# Nanobody variants against phage regulatory protein Rha

The target is phage regulatory protein Rha from Eubacteriales, possibly a single domain of it: MNELTVINHNGQLLIDSREVARITDKDHSNLMRDIRGYIDILDTPDSNLKAANFFIESTYMDRQNQERRCYLLTRKGCDMVANKMTGEKGGEMI

The starting nanobody, numbered sequentially like the target: QVQLVESGGGLVQVGGSLRLSCVVSGSISDLKIIGWYRQAPGKRREMVADILRGGNAEYAGSVKGRFTISRDNAKKTSYLQMNNVKPEDTGVYYCRLSNGEVYWGQGTQVTVSS

Predicted starting complex, target first:
Amino acid sequence: MNELTVINHNGQLLIDSREVARITDKDHSNLMRDIRGYIDILDTPDSNLKAANFFIESTYMDRQNQERRCYLLTRKGCDMVANKMTGEKGGEMI
Amino acid sequence: QVQLVESGGGLVQVGGSLRLSCVVSGSISDLKIIGWYRQAPGKRREMVADILRGGNAEYAGSVKGRFTISRDNAKKTSYLQMNNVKPEDTGVYYCRLSNGEVYWGQGTQVTVSS
Repeated sequence: MNELTVINHNGQLLIDSREVARITDKDHSNLMRDIRGYIDILDTPDSNLKAANFFIESTYMDRQNQERRCYLLTRKGCDMVANKMTGEKGGEMI
Repeated sequence: QVQLVESGGGLVQVGGSLRLSCVVSGSISDLKIIGWYRQAPGKRREMVADILRGGNAEYAGSVKGRFTISRDNAKKTSYLQMNNVKPEDTGVYYCRLSNGEVYWGQGTQVTVSS
């Protein structure tokens, strides 16, 4: 059983996108691209949702000590990623 | 409470250069990820470049090699140097700060003319 590494940030539980990629057996760079697409949809003028309620941009140091981008996912973000993995082809969200 | 103010936009000839600035003010002590997006009429807003606290930058493929992003942490300012501009670079350029929350500037118009 894989344990989730959960980050507590001011009482909010967040999961690093690298951890999500590991658990779902998905390439992290592919997951990053998918999340960027979800953010673009969430931030359109037609949406009542704010992307920050799902995904928080962050960074980490890789094995070569180079700063890289990642996301911290809220529970809503995790739910969205799980839901989109079943119906992900563009335009299906709405 | 947090404001991002862009400047430096305007008219520029094809092949020319332009430098954009974004000054961050308000209740912000440090800039985590700062960058630039642009939106042409009838198109979605797209990422142009951003730069991390440590100086690592990423660029859209369409601007790589022509645009350079930089930051001055002491002045809480980001710069976008636009060289060899093309007609497709025309649009409204928005400064974007991601500091746990996302903040946007109001945009500055860049128009590339022949």

All structures and binding outcomes here are computed predictions, not measurements.

## CDR2 and the CDR3 contact patch

The first variant, I51Q, replaces a CDR2 isoleucine that only grazes target Arg69. Predicted binding is about the same. Glutamine is equally peripheral, which probably explains why the added polarity matters little.

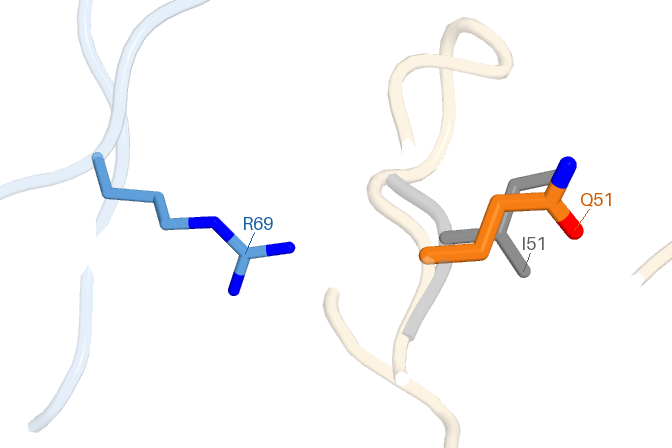
I51Q beside target Arg69, with the old side chain gray, the new one orange and target residues blue. These views use one predicted model apiece and draw its polar contacts as dashes; the description keeps to bonds found in a majority of the models.

L52V+N99A+V102Y alters CDR2's Leu52, which rests against target Thr59, Glu67, Arg68 and Arg69, along with CDR3's Asn99, which has no stable contact, and Val102, which brushes target Glu57. This variant is predicted to bind better and becomes the working design. Val52 keeps all but the Arg68 contact, and Ala99 stays unengaged. Tyr102 lies against target Ala52, Ile56 and Glu57 and hydrogen-bonds to the backbone of Phe55 and Glu57. These additions may help, but no edit can be credited individually.

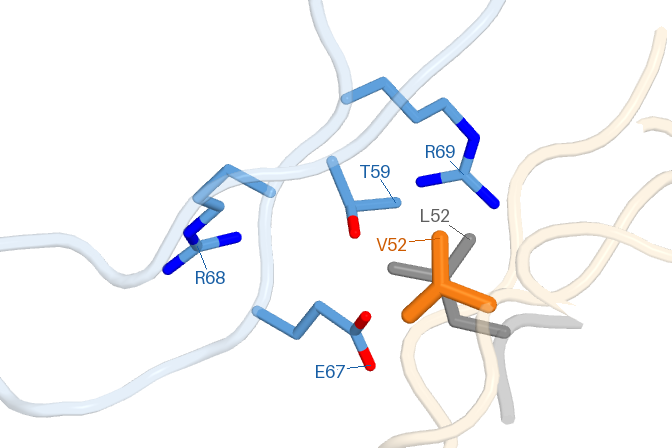
L52V with target Thr59, Glu67, Arg68 and Arg69.

N56H+E58D+Y102F changes that tyrosine and two CDR2 residues: Asn56, which has a backbone hydrogen bond with target Arg69, and Glu58, which forms salt bridges with target Arg36 and Arg69. Predicted binding is worse. His56 barely reaches the target, Asp58 bridges only to Arg69, and Phe102, lacking a hydroxyl, sits against target Ile39, Ala51 and Glu57 without hydrogen bonds. Any of these polar losses could contribute.

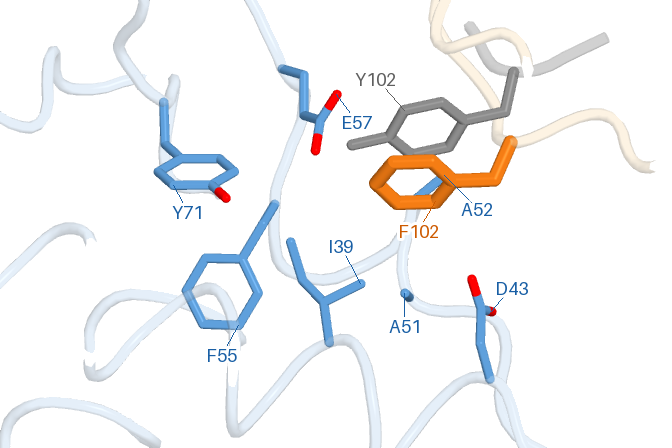
Y102F among target Ile39, Ala51, Phe55, Glu57 and their neighbors.

I33R+G54Y+E58W replaces CDR1's Ile33, which lies on target Glu57 and Thr59, CDR2's Gly54, which has a backbone hydrogen bond with target Glu67, and the salt-bridging Glu58. The variant is predicted to bind far worse. No reliable pose emerges, so crowding by the larger side chains is only a guess.

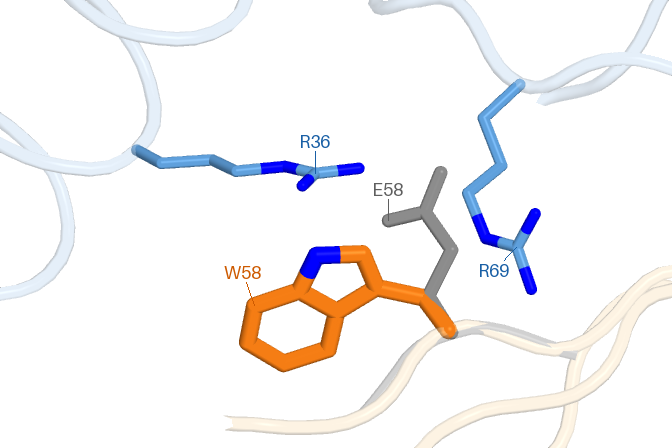
E58W laid onto the earlier design's pose, near target Arg36 and Arg69.

Y102T alone removes the binder's ring from target Ala52, Ile56 and Glu57. Predicted binding hardly changes, and the working design keeps tyrosine. Thr102 makes no lasting contact, so the tyrosine appears dispensable here despite its extensive interactions.

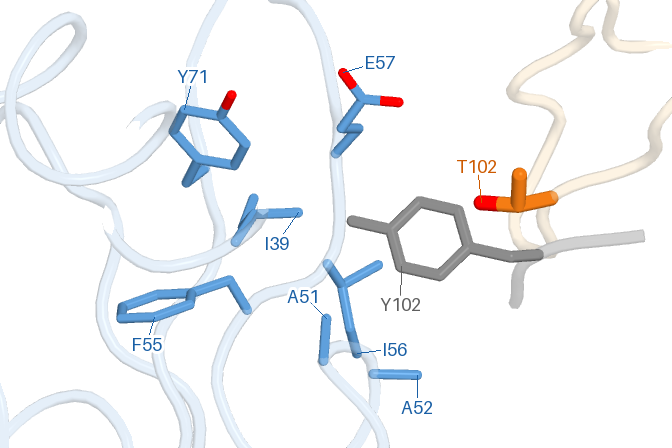
Y102T near target Ala52, Phe55, Ile56 and Glu57.

V52G+Y102T repeats that edit and also strips away the binder valine that touches target Thr59, Glu67 and Arg69. The prediction is for far worse binding. The complex cannot be placed with confidence. Since Y102T alone is tolerated, suspicion falls on glycine, which removes packing and may loosen CDR2.

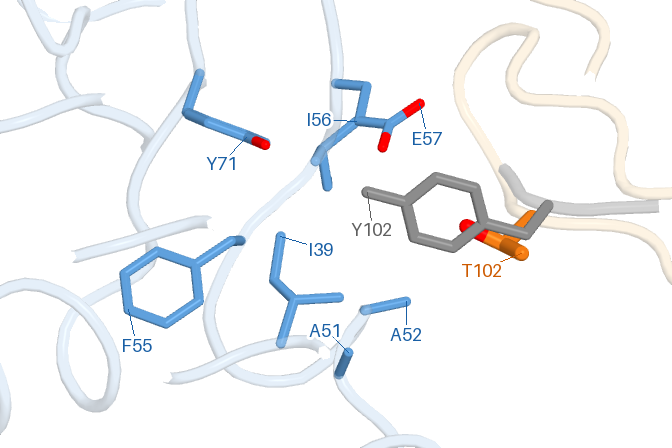
Y102T, from V52G+Y102T, near target Ala52, Phe55, Ile56 and Glu57.

R53P replaces a CDR2 arginine that meets target Glu67 through packing, a salt bridge and a backbone hydrogen bond. Predicted binding holds level, and the edit is not kept. Pro53 retains only the packing, while binder Ile33 gains contact with target Arg69. The charge pair seems optional in this setting.

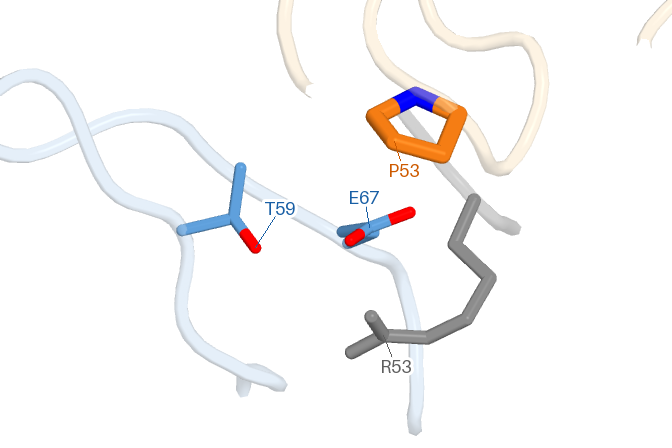
R53P beside target Thr59 and Glu67.

E58D shortens the binder acid that pairs with target Arg36 and Arg69. This variant is predicted to bind about as well as the working design. Asp58 bridges only to Arg36, suggesting that pairing with both arginines adds little. The edit alone therefore does not explain the decline with N56H+E58D+Y102F.

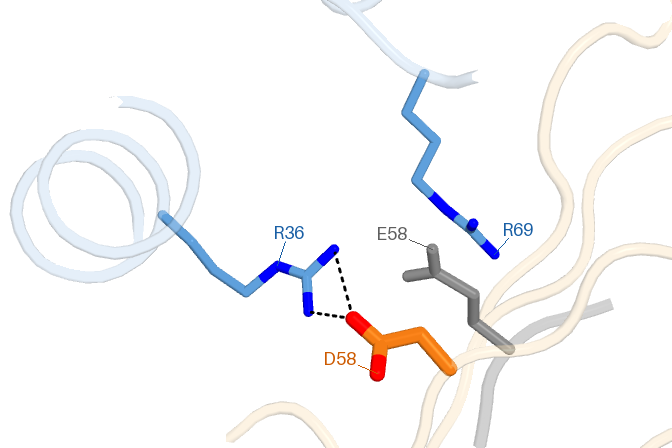
E58D with target Arg36 and Arg69.

## CDR1 and its neighbors

I33L+A57V+Y102F changes binder Ile33, on target Glu57 and Thr59, binder Ala57, which skims target Arg69, and the hydrogen-bonding Tyr102. Binding is predicted to be worse. Leu33 trades Thr59 for Arg69, Val57 stays marginal, and Phe102 packs broadly without hydrogen bonds. Both variants containing Phe102 decline, but threonine loses those bonds harmlessly, so their absence is an incomplete explanation.

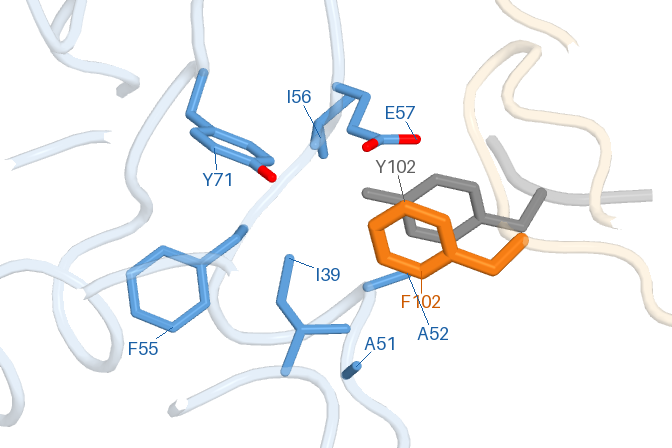
Y102F near target Ile39, Ala51, Ala52, Phe55 and Glu57.

I51L+V52Y edits the binder's peripheral Ile51 and its Val52, seated against target Thr59, Glu67 and Arg69. It is predicted to bind far worse. There is no trustworthy pose to inspect. Position 51 tolerates glutamine, so the likelier cause is an aromatic ring too large for a site that accepts valine or leucine.

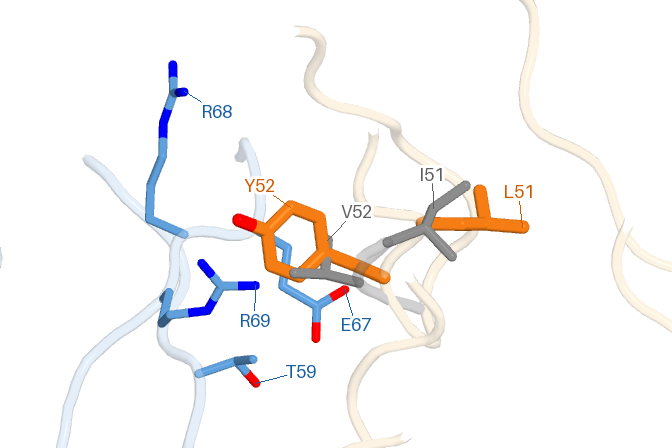
I51L+V52Y with target Thr59, Glu67, Arg68 and Arg69.

K32F+Y102T replaces CDR1's Lys32, which leans on target Ser58, and again removes the tyrosine from around target Ile56. The pair is predicted to bind worse. Phe32 covers target Ser58 and Thr59, Thr102 makes no stable contact, and binder Asn56 loses its backbone hydrogen bond with target Arg69. This could reflect either the phenylalanine or the combination.

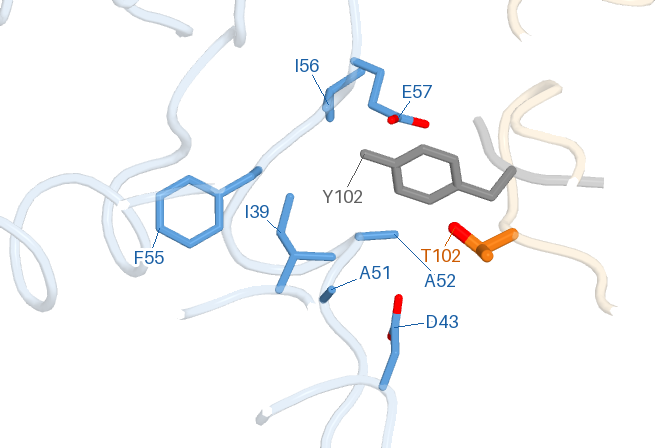
Y102T, from K32F+Y102T, near target Ala52, Phe55, Ile56 and Glu57.

K32F alone tests the lysine's contact with target Ser58. Predicted binding is essentially unchanged, so the working design stands. Phe32 again reaches target Thr59, and binder Trp104 gains a hydrogen bond to target Asp43, but salt bridges from binder Arg53 to Glu67 and binder Glu58 to Arg36 disappear. K32F and Y102T are thus tolerated separately but not together, perhaps because the tyrosine steadies the interface when other contacts change.

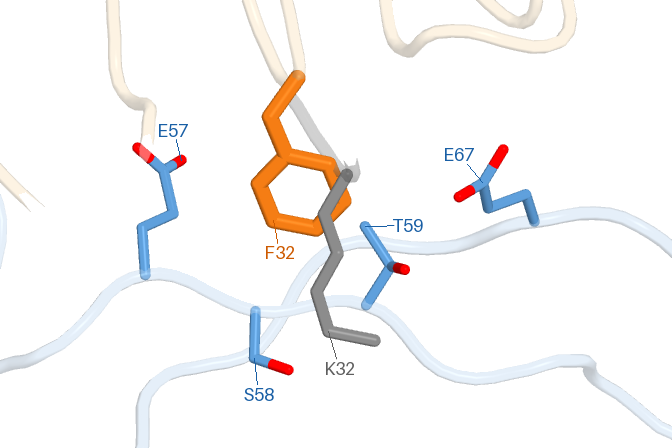
K32F beside target Glu57, Ser58, Thr59 and Glu67.

K32G+I33V+Y102K alters the binder's Lys32, Ile33 and Tyr102, which together cover target Ile56 through Thr59. Far worse binding is predicted. No convincing pose is found. Trimming CDR1 while placing a charge at an aromatic site may disrupt too much of this strand's coverage, though the effects cannot be separated.

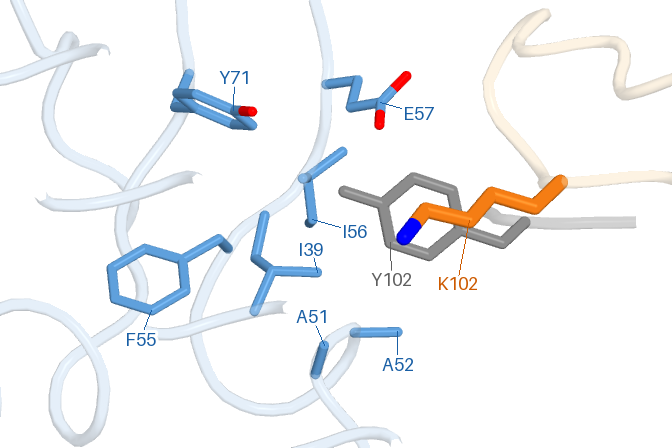
Y102K near target Ala52, Phe55, Ile56 and Glu57.

## Along the target's Glu57 and Arg69 strands

E58L puts a hydrophobic side chain in place of the binder glutamate that packs against target Arg69 and pairs with both it and Arg36. The variant is predicted to bind far better and becomes the working design. Leu58 lies against Arg69 and the pose shifts. Binder Lys32 and Arg44 gain hydrogen bonds to the backbone of target Thr59 and Asp43, respectively, and binder Ile33 reaches target Ser58. Some polar contacts go, including binder Arg53's salt bridge. Leucine plausibly suits the arginine's nonpolar stem, and shedding the acid may free the nanobody to settle differently.

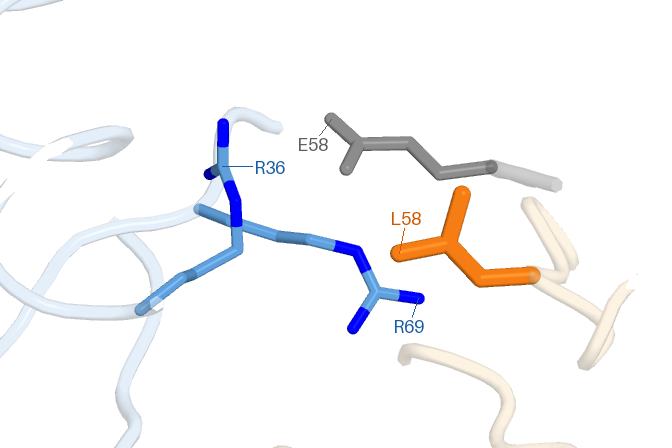
E58L with target Arg36 and Arg69.

G54P+S98I replaces binder Gly54, with its backbone hydrogen bond to target Glu67, and CDR3's Ser98, which hydrogen-bonds to the backbone of target Glu57. Predicted binding is far worse. Pro54 disengages, Ile98 only packs against Glu57, and binder Lys32 and Ile33 lose contacts. Like charges also approach: binder Asp30 nears target Glu67, and binder Arg53 nears target Arg68. Proline lacks a backbone NH and isoleucine a hydroxyl, so either could be responsible.

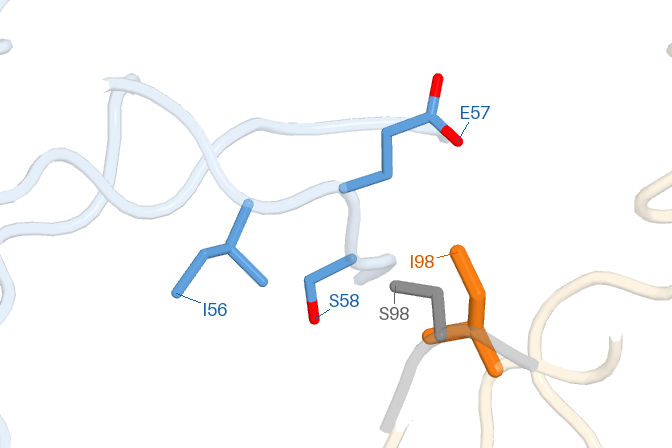
S98I beside target Ile56, Glu57 and Ser58.

K32P+G54S changes binder Lys32, now hydrogen-bonded to the backbone of target Thr59, and Gly54 beside target Glu67. This pair is predicted to bind better and is carried forward as the working design. Pro32 makes only glancing contact. Ser54 keeps the backbone bond and adds packing and side-chain hydrogen bonding to Glu67, while binder Arg53 regains its salt bridge there and hydrogen-bonds to Thr59. A small hydroxyl suits a carboxylate, although proline may also help by stiffening CDR1.

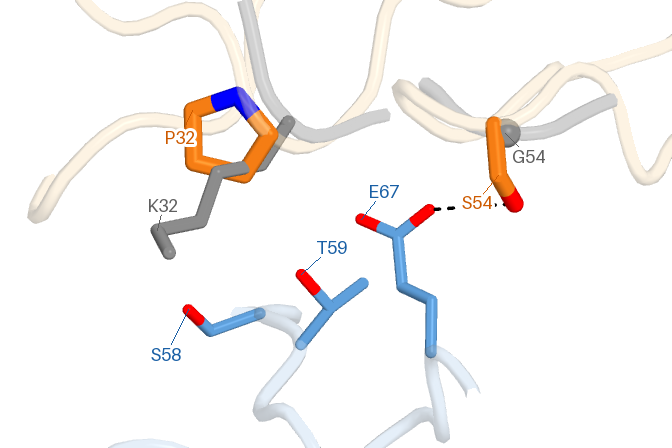
K32P+G54S with target Ser58, Thr59 and Glu67.

S98Q lengthens the binder residue that hydrogen-bonds to the backbone of target Glu57. It is predicted to bind far worse. Gln98 preserves that bond and adds packing, but binder Glu101 loses its packing on target His9, as does Tyr102 on target Ile56. New hydrogen bonds elsewhere do not compensate. The extra bulk probably displaces CDR3, which would also fit the result with isoleucine.

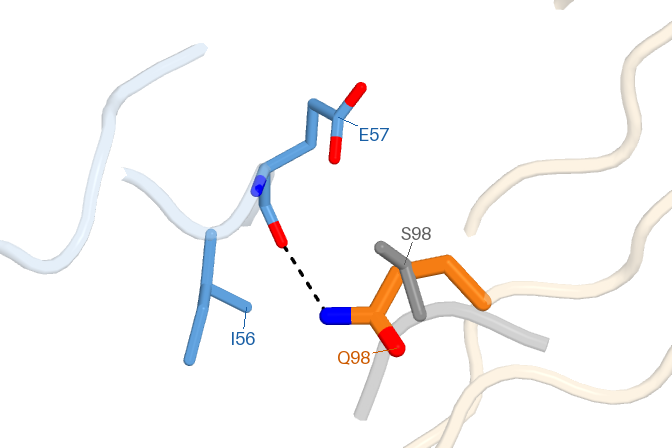
S98Q beside target Ile56 and Glu57.

D50G+G100S removes CDR2's Asp50, which forms a salt bridge with target Arg69 while sitting near the like-charged Glu57, and enlarges CDR3's Gly100, which lightly touches target His9, Leu14, Ile56 and Leu72. The result is far worse predicted binding. The nanobody adopts a different pose, with Gly50 grazing target Ile41 and Ser100 unengaged. Loss of a charge anchor or crowding in CDR3 could explain it.

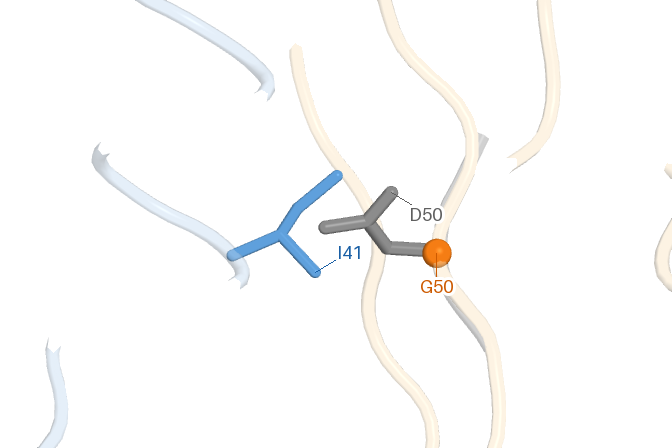
D50G near target Ile41, with the old binder laid onto the new pose.

## The complete interface

The best design carries K32P+L52V+G54S+E58L+N99A+V102Y. It has a confidently modelled interface and is predicted to bind far better than the starting nanobody.

Its sequence: QVQLVESGGGLVQVGGSLRLSCVVSGSISDLPIIGWYRQAPGKRREMVADIVRSGNALYAGSVKGRFTISRDNAKKTSYLQMNNVKPEDTGVYYCRLSAGEYYWGQGTQVTVSS

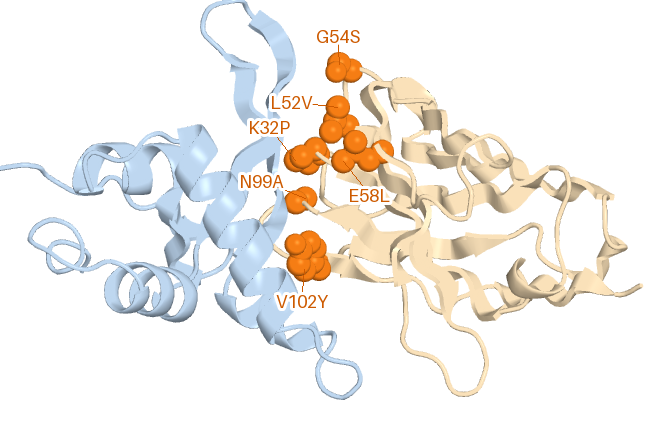
The final complex, with the target pale blue, the binder pale orange and side chains that differ from the start as orange spheres.

The predictions favor a binder that covers target Glu57 through Thr59 and Glu67 through Arg69. Around target Arg69, they favor leucine over an acid at binder position 58, the clearest single gain, and retaining Asp50 as the charge partner. Binder positions 33 and 52 carry aliphatic packing, best supplied here by isoleucine and valine. Target Glu67 suits a small hydrogen-bond donor at binder position 54, supported by Arg53, although Ser54 is tested only alongside Pro32.

In CDR3, the predictions favor keeping Arg96 paired with target Glu57, a small polar residue at 98, and Glu101 against target His9; positions 96 and 101 are untested. Binder Tyr102 is dispensable in isolation but seems worth keeping when other positions change. Avoid enlarging binder Ser98, and be wary of glycine or tyrosine at 52, proline at 54 and removal of Asp50, all of which appear in combinations predicted to bind far worse.